# A helical minibinder against an Lrp family regulator

The surface this binder covers combines aromatic and aliphatic side chains from a helix and nearby strands with loops that carry several acidic residues. It belongs to a DNA-binding transcriptional regulator of the Lrp family, and the sequence shown may be a single domain of that protein.

Target sequence: MSDDAPDWTFKDRDTVILSELAADPQRSSRELTKILAEKHDIDVSHVTVSETIRRMREEGVFREAIVPNEKYYTFALFEFKFDPEHFADEWHDAMVSIRDDAHTLFYFLSDGEYQWKSVMMFESPEAQSKWIHEFYKHHGKVVSNLRNSAVHNVLKFRTDPELFERLGGE

Starting binder, 69 residues: GPSRPERLQQRVVDVNFAVYLPALRRYERARRRHRRGEIGDDEYRRAKREYEVAAHINNRAIIEALRAD

Predicted starting complex, target first:
């Protein structure tokens, strides 16, 4: 994984393609070409659209994932507060264990009292409880507190075109 | 001598002890005193901002070490 500046320079067309693809990732390049022409007044061949998407995917411009629907599973936000007294000995093993856990969907650091946060998904509330128990058993020294919140609904899961327009003004 | 990953992991520990923990303790103290009315908003906000900077520095050290894994 590279720390270098991004290799991809967005054109206006690229943000439109990403927006329409994000709205329905199963759209074919021919469907996208039609939408570009009819909705956006962009006249390009379907081969150009297909090639653009392929290159964006290869360059890692966007992420692709299948995320299970929370109504079928136990979906939760976890927040972890470090124990300053044990941080030096335990931080790396604990962080890697969360990063590499199959239940972890998102994992990030933030400011505030609960510096580590993850979004996790479990087959059942019982599996979540077992995970919490095992996590404390193995890494409880580094975590002075753990709190979790059920995610009952995902109210938005898309990228709006306006976001790309704002970011594209780089 | 220690490897680059080992040096970066040690830097996380050093930053946590020297930068993050002192700022956290000052912020926690300021928050308690502010709730009790013993300090004003400006002093509280200054401690909070210093903590936020320290947390950012700590997070960058962690990320750098994890990238070296």
């Amino acid at each position: 994984m590279s720390d270098d500046a991004p290799d991809w320079t967005f054109k206006d067309r690229d943000t439109v393609i990403l927006s329409e693809l994000a709205a329905d990732p199963q759209r074919s390049s021919r469907e996208l070409t039609k939408i570009l022409a009819e909705k956006h007044d962009i006249d390009v061949s379907h081969v150009t659209v297909s090639e653009t998407i392929r290159r964006m995917r290869e360059e890692g411009v966007f992420r692709e994932a299948i995320v299970p629907n929370e109504k079928y599973y136990t979906f939760a936000l976890f927040e972890f507060k470090f124990d300053p007294e044990h941080f030096a000995d335990e931080w790396h093993d604990a962080m890697v264990s969360i990063r590499d856990d199959a239940h972890t969907l998102f994992y990030f650091l933030s400011d505030g009292e609960y510096q580590w946060k993850s979004v996790m998904m479990f087959e059942s509330p019982e599996a979540q409880s077992k995970w919490i128990h095992e996590f404390y058993k193995h890494h409880g020294k580094v975590v002075s507190n753990l709190r979790n919140s059920a995610v009952h609904n995902v109210l938005k899961f898309r990228t709006d075109p306006e976001l790309f327009e704002r970011l594209g003004g780089e | 001598g220690p490897s680059r990953p080992e040096r970066l992991q040690q830097r996380v520990v050093d930053v946590n002890f020297a930068v993050y923990l002192p700022a956290l303790r000052r912020y926690e103290r300021a928050r308690r005193r502010h709730r009790r009315g013993e300090i004003g908003d400006d002093e509280y906000r200054r401690a909070k901002r210093e903590y936020e900077v320290a947390a950012h520095i700590n997070n960058r050290a962690i990320i750098e070490a994890l990238r070296a894994d």

The binder's first helix lies against the target's Pro84, Phe87, Ala88, Trp91 and His92, while its second meets Phe87, Met95 and Leu109. Salt bridges reach the target's Glu85, Arg99 and Glu113.

Nothing here comes from an experiment: the structures and all effects on binding are computed. Each mutant is built on, and compared with, the best design so far, called the template. Edits always refer to binder residues.

## Around the target's Trp91, Gln115 and acidic loops

What does Gln9Arg do in the first helix? The modelled interaction stays about the same, so the edit is not kept. Both glutamine and arginine rest against the target's Trp91 and His92, and the added positive charge finds no new partner.

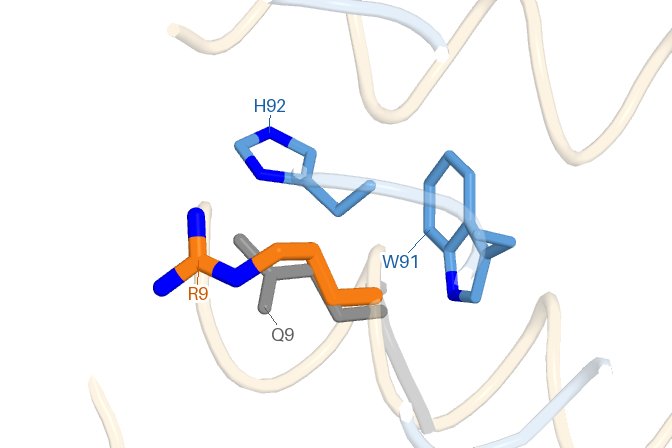
Gln9Arg beside the target's Trp91 and His92, with the old side chain in gray, the new one in orange and target residues in blue. Only one of the repeated predictions is pictured each time, with dashes for its possible hydrogen bonds; the text goes by what most predictions agree on, which may be fewer bonds.

How does Ala55Lys fare in the second helix? This mutant is expected to bind about as well as the template, which stays in place. Alanine has no lasting contact, whereas the longer lysine reaches the target's Gln115, and binder Ile63 also meets target Trp116. These additions bring no clear benefit.

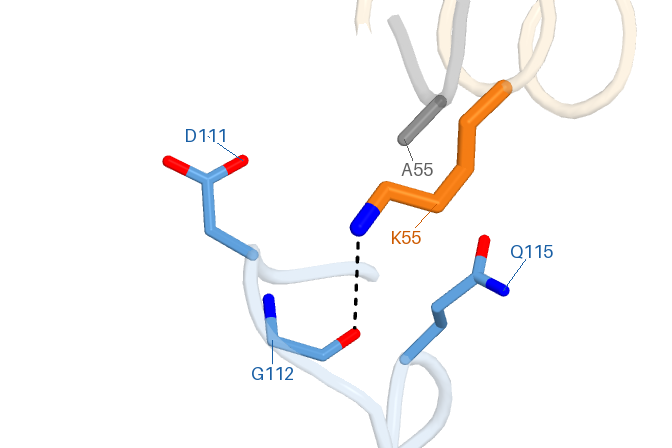
Ala55Lys with the target's Asp111, Gly112 and Gln115.

What follows from removing a side chain with Glu28Gly? Predicted binding is essentially unchanged, and glutamate stays. Neither residue holds a steady contact with the target. The salt bridge from binder Arg25 to target Glu85 disappears, which suggests that this pair is dispensable.

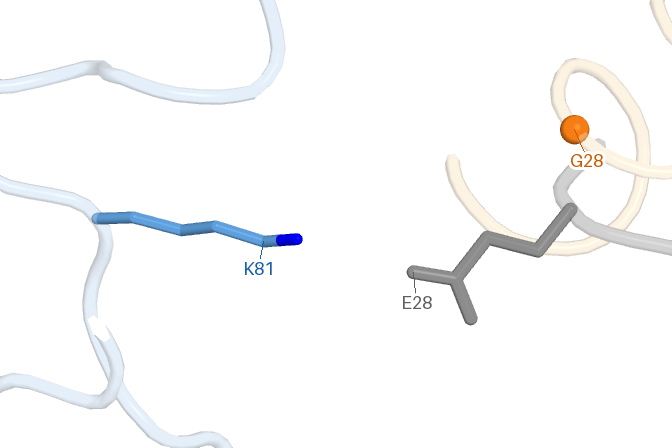
Glu28Gly with the target's Lys81.

What is the effect of Gln9Glu+Leu21His? The modelled interaction gets weaker, and both edits are dropped. In the template, Gln9 lies against the target's Trp91 and His92, and Leu21 against its Pro84. The mutant cannot be placed reliably, so its contacts are unknown. A charge beside the aromatic rings or a more polar partner for proline could be responsible, but the two cannot be separated.

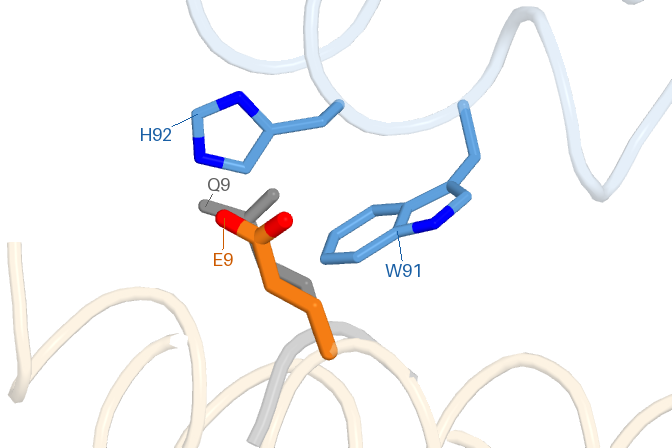
The Gln9Glu edit with the target's Trp91 and His92.

How does the design respond to Asn59Asp? Little changes in predicted binding, and the template keeps asparagine. That side chain contacts the target's Leu109 and forms a hydrogen bond with the backbone of its Ser110. Aspartate has a similar shape without the amide's hydrogen bond donor, but the mutant's placement is too uncertain to show which contacts survive.

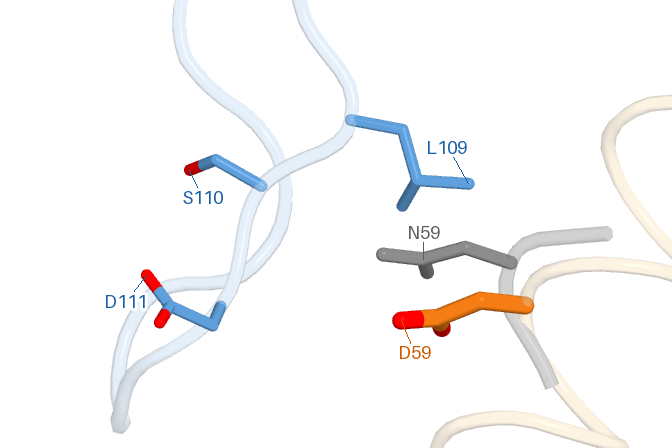
Asn59Asp with the target's Leu109, Ser110 and Asp111.

What happens when Glu28Gln removes a negative charge? The modelled interaction holds level, and the edit is set aside. Glutamine, like glutamate, has no stable partner on the target. A salt bridge appears elsewhere, between binder Arg67 and target Asp4, without evident gain.

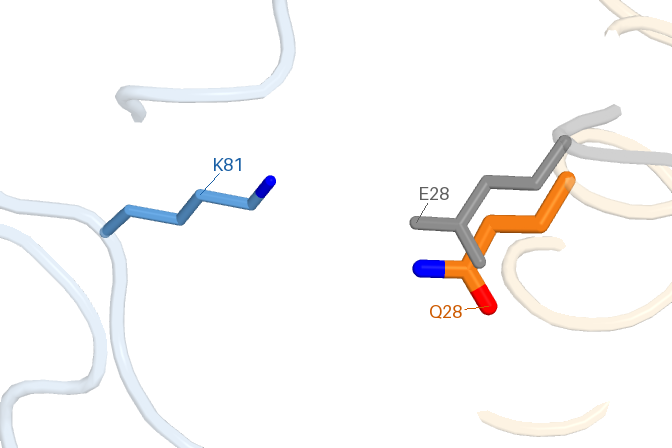
Glu28Gln with the target's Lys81.

## Around the target's Pro84 and the Ser110 to Glu113 loop

Where does Leu24Met leave the design? It is expected to be a comparable binder, so leucine remains. Leucine only grazes the target's Pro84, while the flexible methionine settles against it. Binder Glu28 also comes close to target Glu113, and repulsion between the two acids might offset the closer fit.

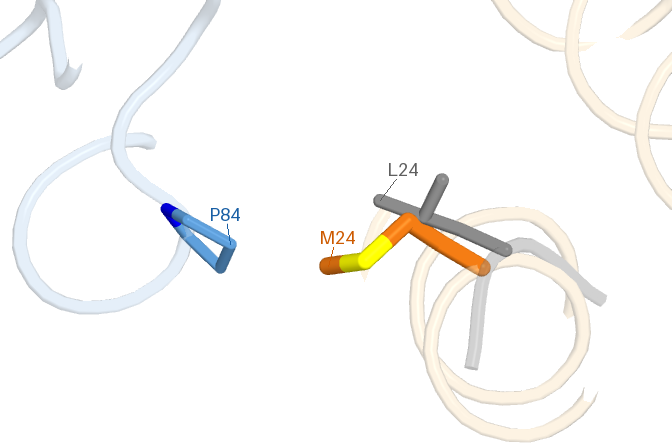
Leu24Met with the target's Pro84.

What comes of Tyr51Trp+Ala55Leu? The modelled interaction gets stronger, and this mutant becomes the template. Tyrosine only brushes the target's Gly112, Glu113 and Gln115, whereas tryptophan lies against Gly112, whose lack of a side chain leaves backbone open to a broad ring. Leucine reaches the target's Asp111 and Gln115, which alanine does not engage. Fuller coverage of this loop probably explains the gain, though neither edit can be credited alone.

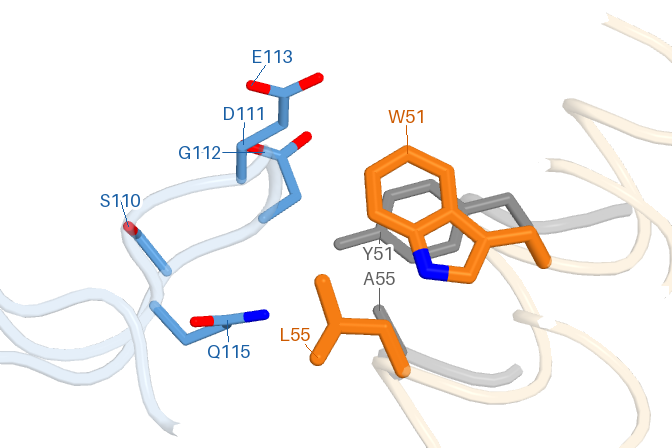
Tyr51Trp+Ala55Leu with the target's Ser110, Asp111, Gly112, Glu113 and Gln115.

Does the charge reversal Glu64Lys make a difference? Predicted binding hardly moves, and the template is retained. Neither side chain makes a persistent contact with the target, so the sign of this charge appears to matter little.

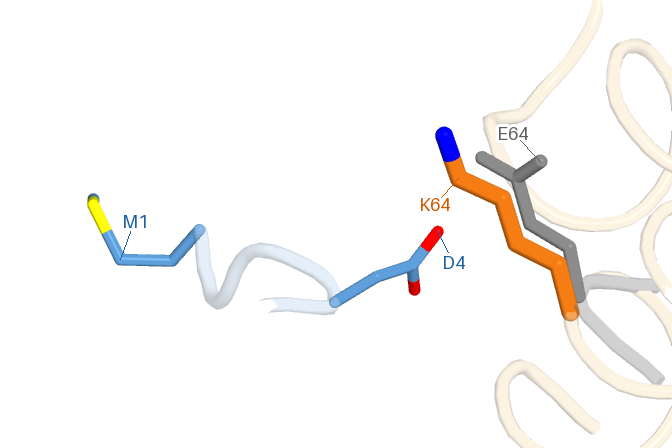
Glu64Lys with the target's Met1 and Asp4.

What does Gln9Arg do with Trp51 and Leu55 in the binder? It leaves the modelled interaction much as it is, and glutamine stays. In this template Gln9 also forms a hydrogen bond to the target's His92. Arginine gives up that bond but remains against Trp91 and His92, while binder Arg67 gains a salt bridge to target Asp4.

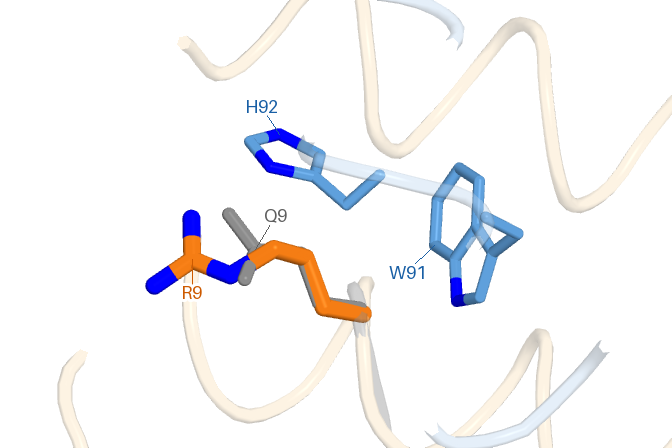
Gln9Arg with the target's Trp91 and His92.

How does Asn16Ser+Leu55Arg compare with the template? It is expected to be a weaker binder and is discarded. The template's Asn16 touches target Phe87, and its Leu55 sits against target Asp111 and Gln115. Serine may be too short to keep the first contact, or arginine may fit poorly despite the nearby acids. With two edits and no dependable structure for the mutant, both ideas remain guesses.

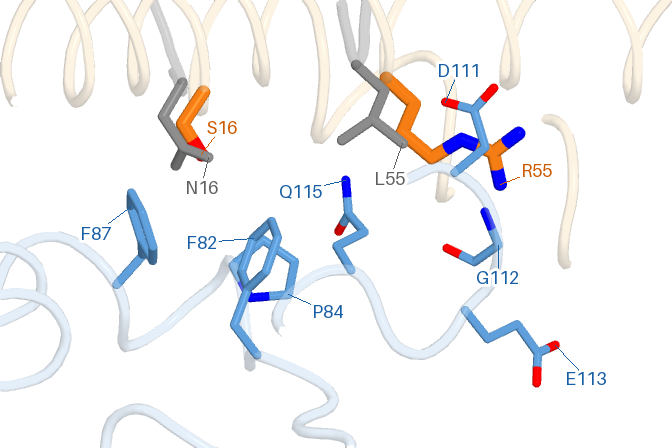
Asn16Ser+Leu55Arg with target residues including Phe87, Asp111 and Gln115.

What is the result of Leu24His? The mutant is expected to be a stronger binder, and His24 joins the template. Leucine by now rests on the target's Pro84, and histidine does too. Aromatic rings often pair well with proline, which might distinguish histidine from the methionine tried on the earlier template. The contacts alone do not explain the gain, especially as binder Glu28 again approaches the like-charged target Glu113.

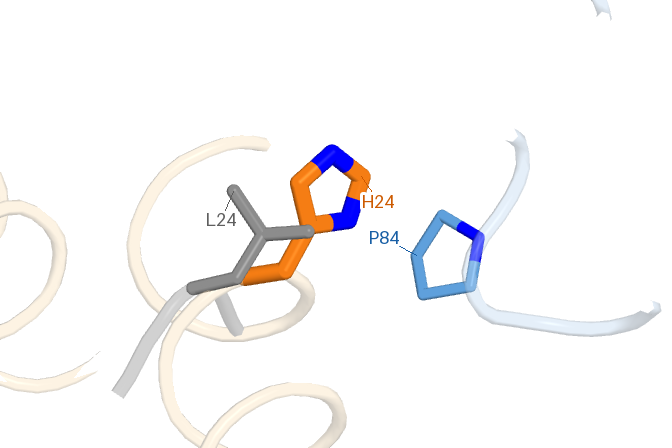
Leu24His with the target's Pro84.

How does Gln9Arg behave once the binder carries His24? The modelled interaction is about as strong as before, and the edit is not adopted. Arginine preserves the contacts with the target's Trp91 and His92 while losing the hydrogen bond to His92, so that bond seems replaceable.

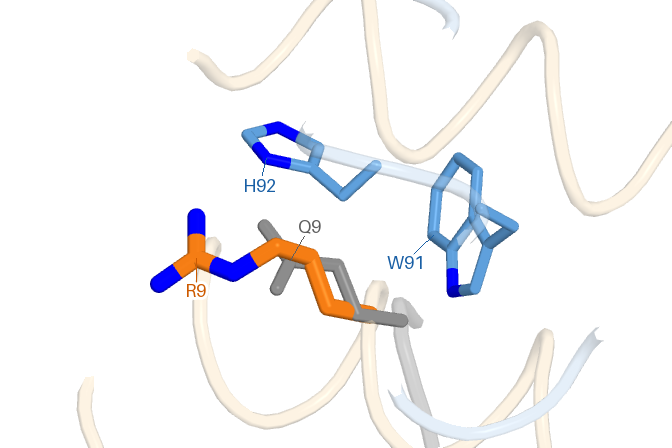
Gln9Arg with the target's Trp91 and His92.

What does Arg31Gln do opposite the target's Glu113? Predicted binding remains similar, and the template keeps arginine. The salt bridge to Glu113 gives way to a glancing contact, but binder Glu28 also stops crowding that same acid. The lost attraction and the relieved repulsion may roughly cancel.

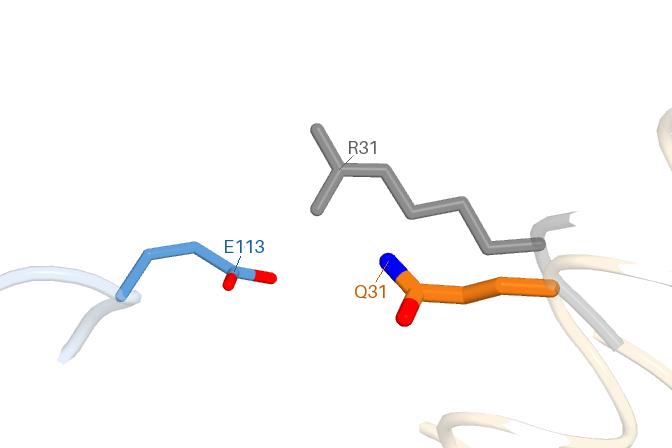
Arg31Gln with the target's Glu113.

## Along the binder's second helix

What happens with Asn58His? The modelled interaction strengthens, and the edit is carried forward. Asparagine scarcely reaches the target's Phe82 and Phe87, while histidine sits against both, plausibly because its larger, flat ring suits aromatic neighbors. Binder Asn16 gains contact with target Pro84, and binder Phe17 with target Phe87. In exchange, binder Ile62 and Leu66 lose contact with target Phe87 and Met95, respectively.

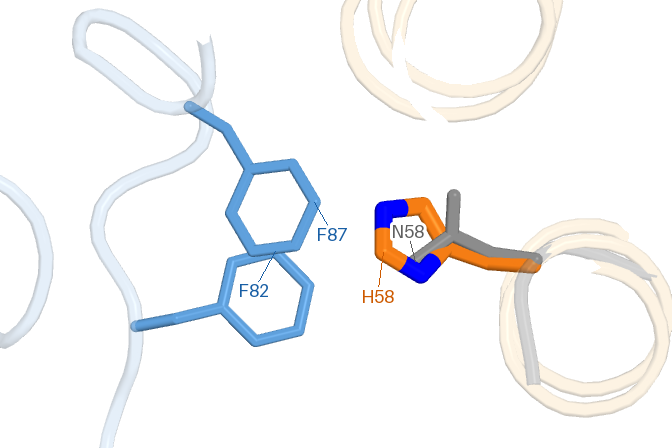
Asn58His with the target's Phe82 and Phe87.

How does Tyr27Phe+Ile63Val turn out? No real change in binding is predicted, and neither edit is kept. Either ring at position 27 only skims the target's Glu113, and the shorter valine loses most of isoleucine's contact with its Leu109. Binder Phe17 shifts from target Phe87 to Ala88, and binder Leu66 regains target Met95, perhaps compensating.

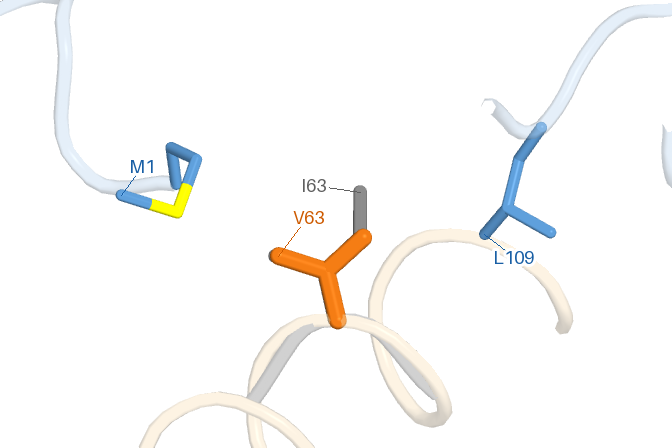
The Ile63Val edit with the target's Met1 and Leu109.

What is the consequence of Leu55Phe? The modelled interaction weakens, so leucine stays. Phenylalanine keeps the contacts with the target's Asp111 and Gln115 and adds Ser110, while binder Leu66 returns to target Met95. However, two hydrogen bonds vanish: binder Tyr20 to target Gln115, and binder Asn59 to the target's Ser110 backbone. The rigid ring probably displaces these polar pairs, costing more than its added surface supplies.

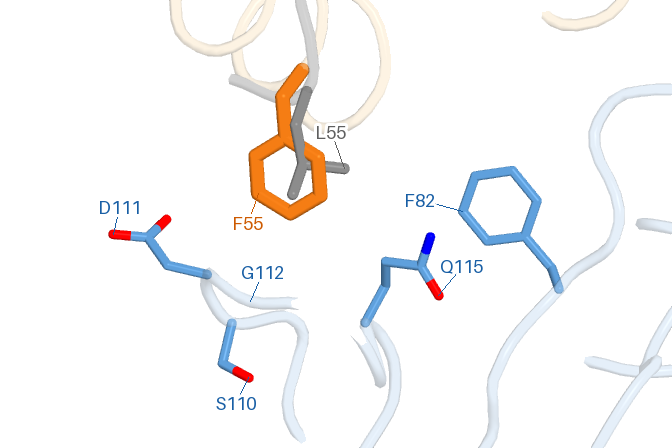
Leu55Phe with the target's Phe82, Ser110, Asp111, Gly112 and Gln115.

How does Ala65Leu affect the design? This mutant is expected to be a far weaker binder and is rejected. Alanine already touches the target's Trp91, and leucine does the same with more bulk. Binder Asp69 loses its hydrogen bond to target His92, and binder Arg31 nears the likewise positive target Lys81, although binder Leu66 recovers target Met95. A likely reading is that leucine lacks room and pushes the binder out of position.

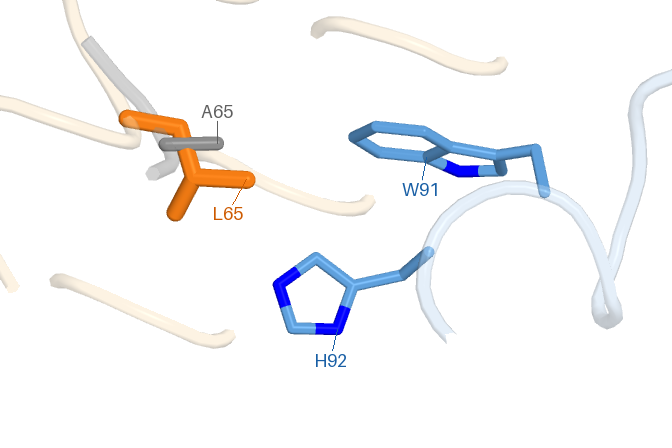
Ala65Leu with the target's Trp91 and His92.

## The whole interface

The best design carries Leu24His+Tyr51Trp+Ala55Leu+Asn58His. It is expected to be a far stronger binder than the starting design, and its interface is predicted with confidence.

Final binder: GPSRPERLQQRVVDVNFAVYLPAHRRYERARRRHRRGEIGDDEYRRAKREWEVALHIHNRAIIEALRAD

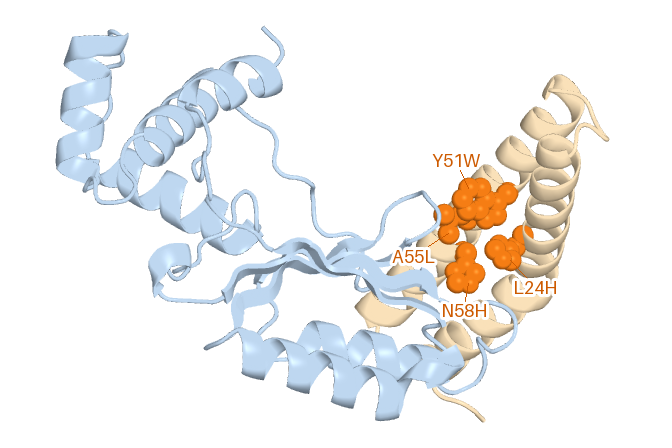
The final complex, with the target in pale blue, the binder in pale orange and side chains that differ from the start as orange spheres.

The predictions favor a binder that covers the target's nonpolar surface closely. Binder Val12, Phe17, Ile62 and Ile63 supply hydrophobic side chains for the patch formed by target Phe87, Trp91, Met95 and Leu109. Histidine is favored at binder position 58, against target Phe82 and Phe87, and at position 24, against target Pro84. Over the target's Asp111 to Gln115 stretch, the preferred combination is a broad tryptophan ring at 51 with a medium-sized leucine at 55.

They also favor preserving the hydrogen bonds from binder Tyr20, Asn59 and Asp69 to target Gln115, Ser110 and His92, although no mutant establishes the worth of any one bond. Single edits that alter charge at binder positions 9, 28, 31 and 64 offer no predicted advantage. The changes to avoid are the pairs Gln9Glu+Leu21His and Asn16Ser+Leu55Arg, phenylalanine at 55 and, above all, leucine's bulk at 65, where the predictions favor a small alanine against the target's Trp91.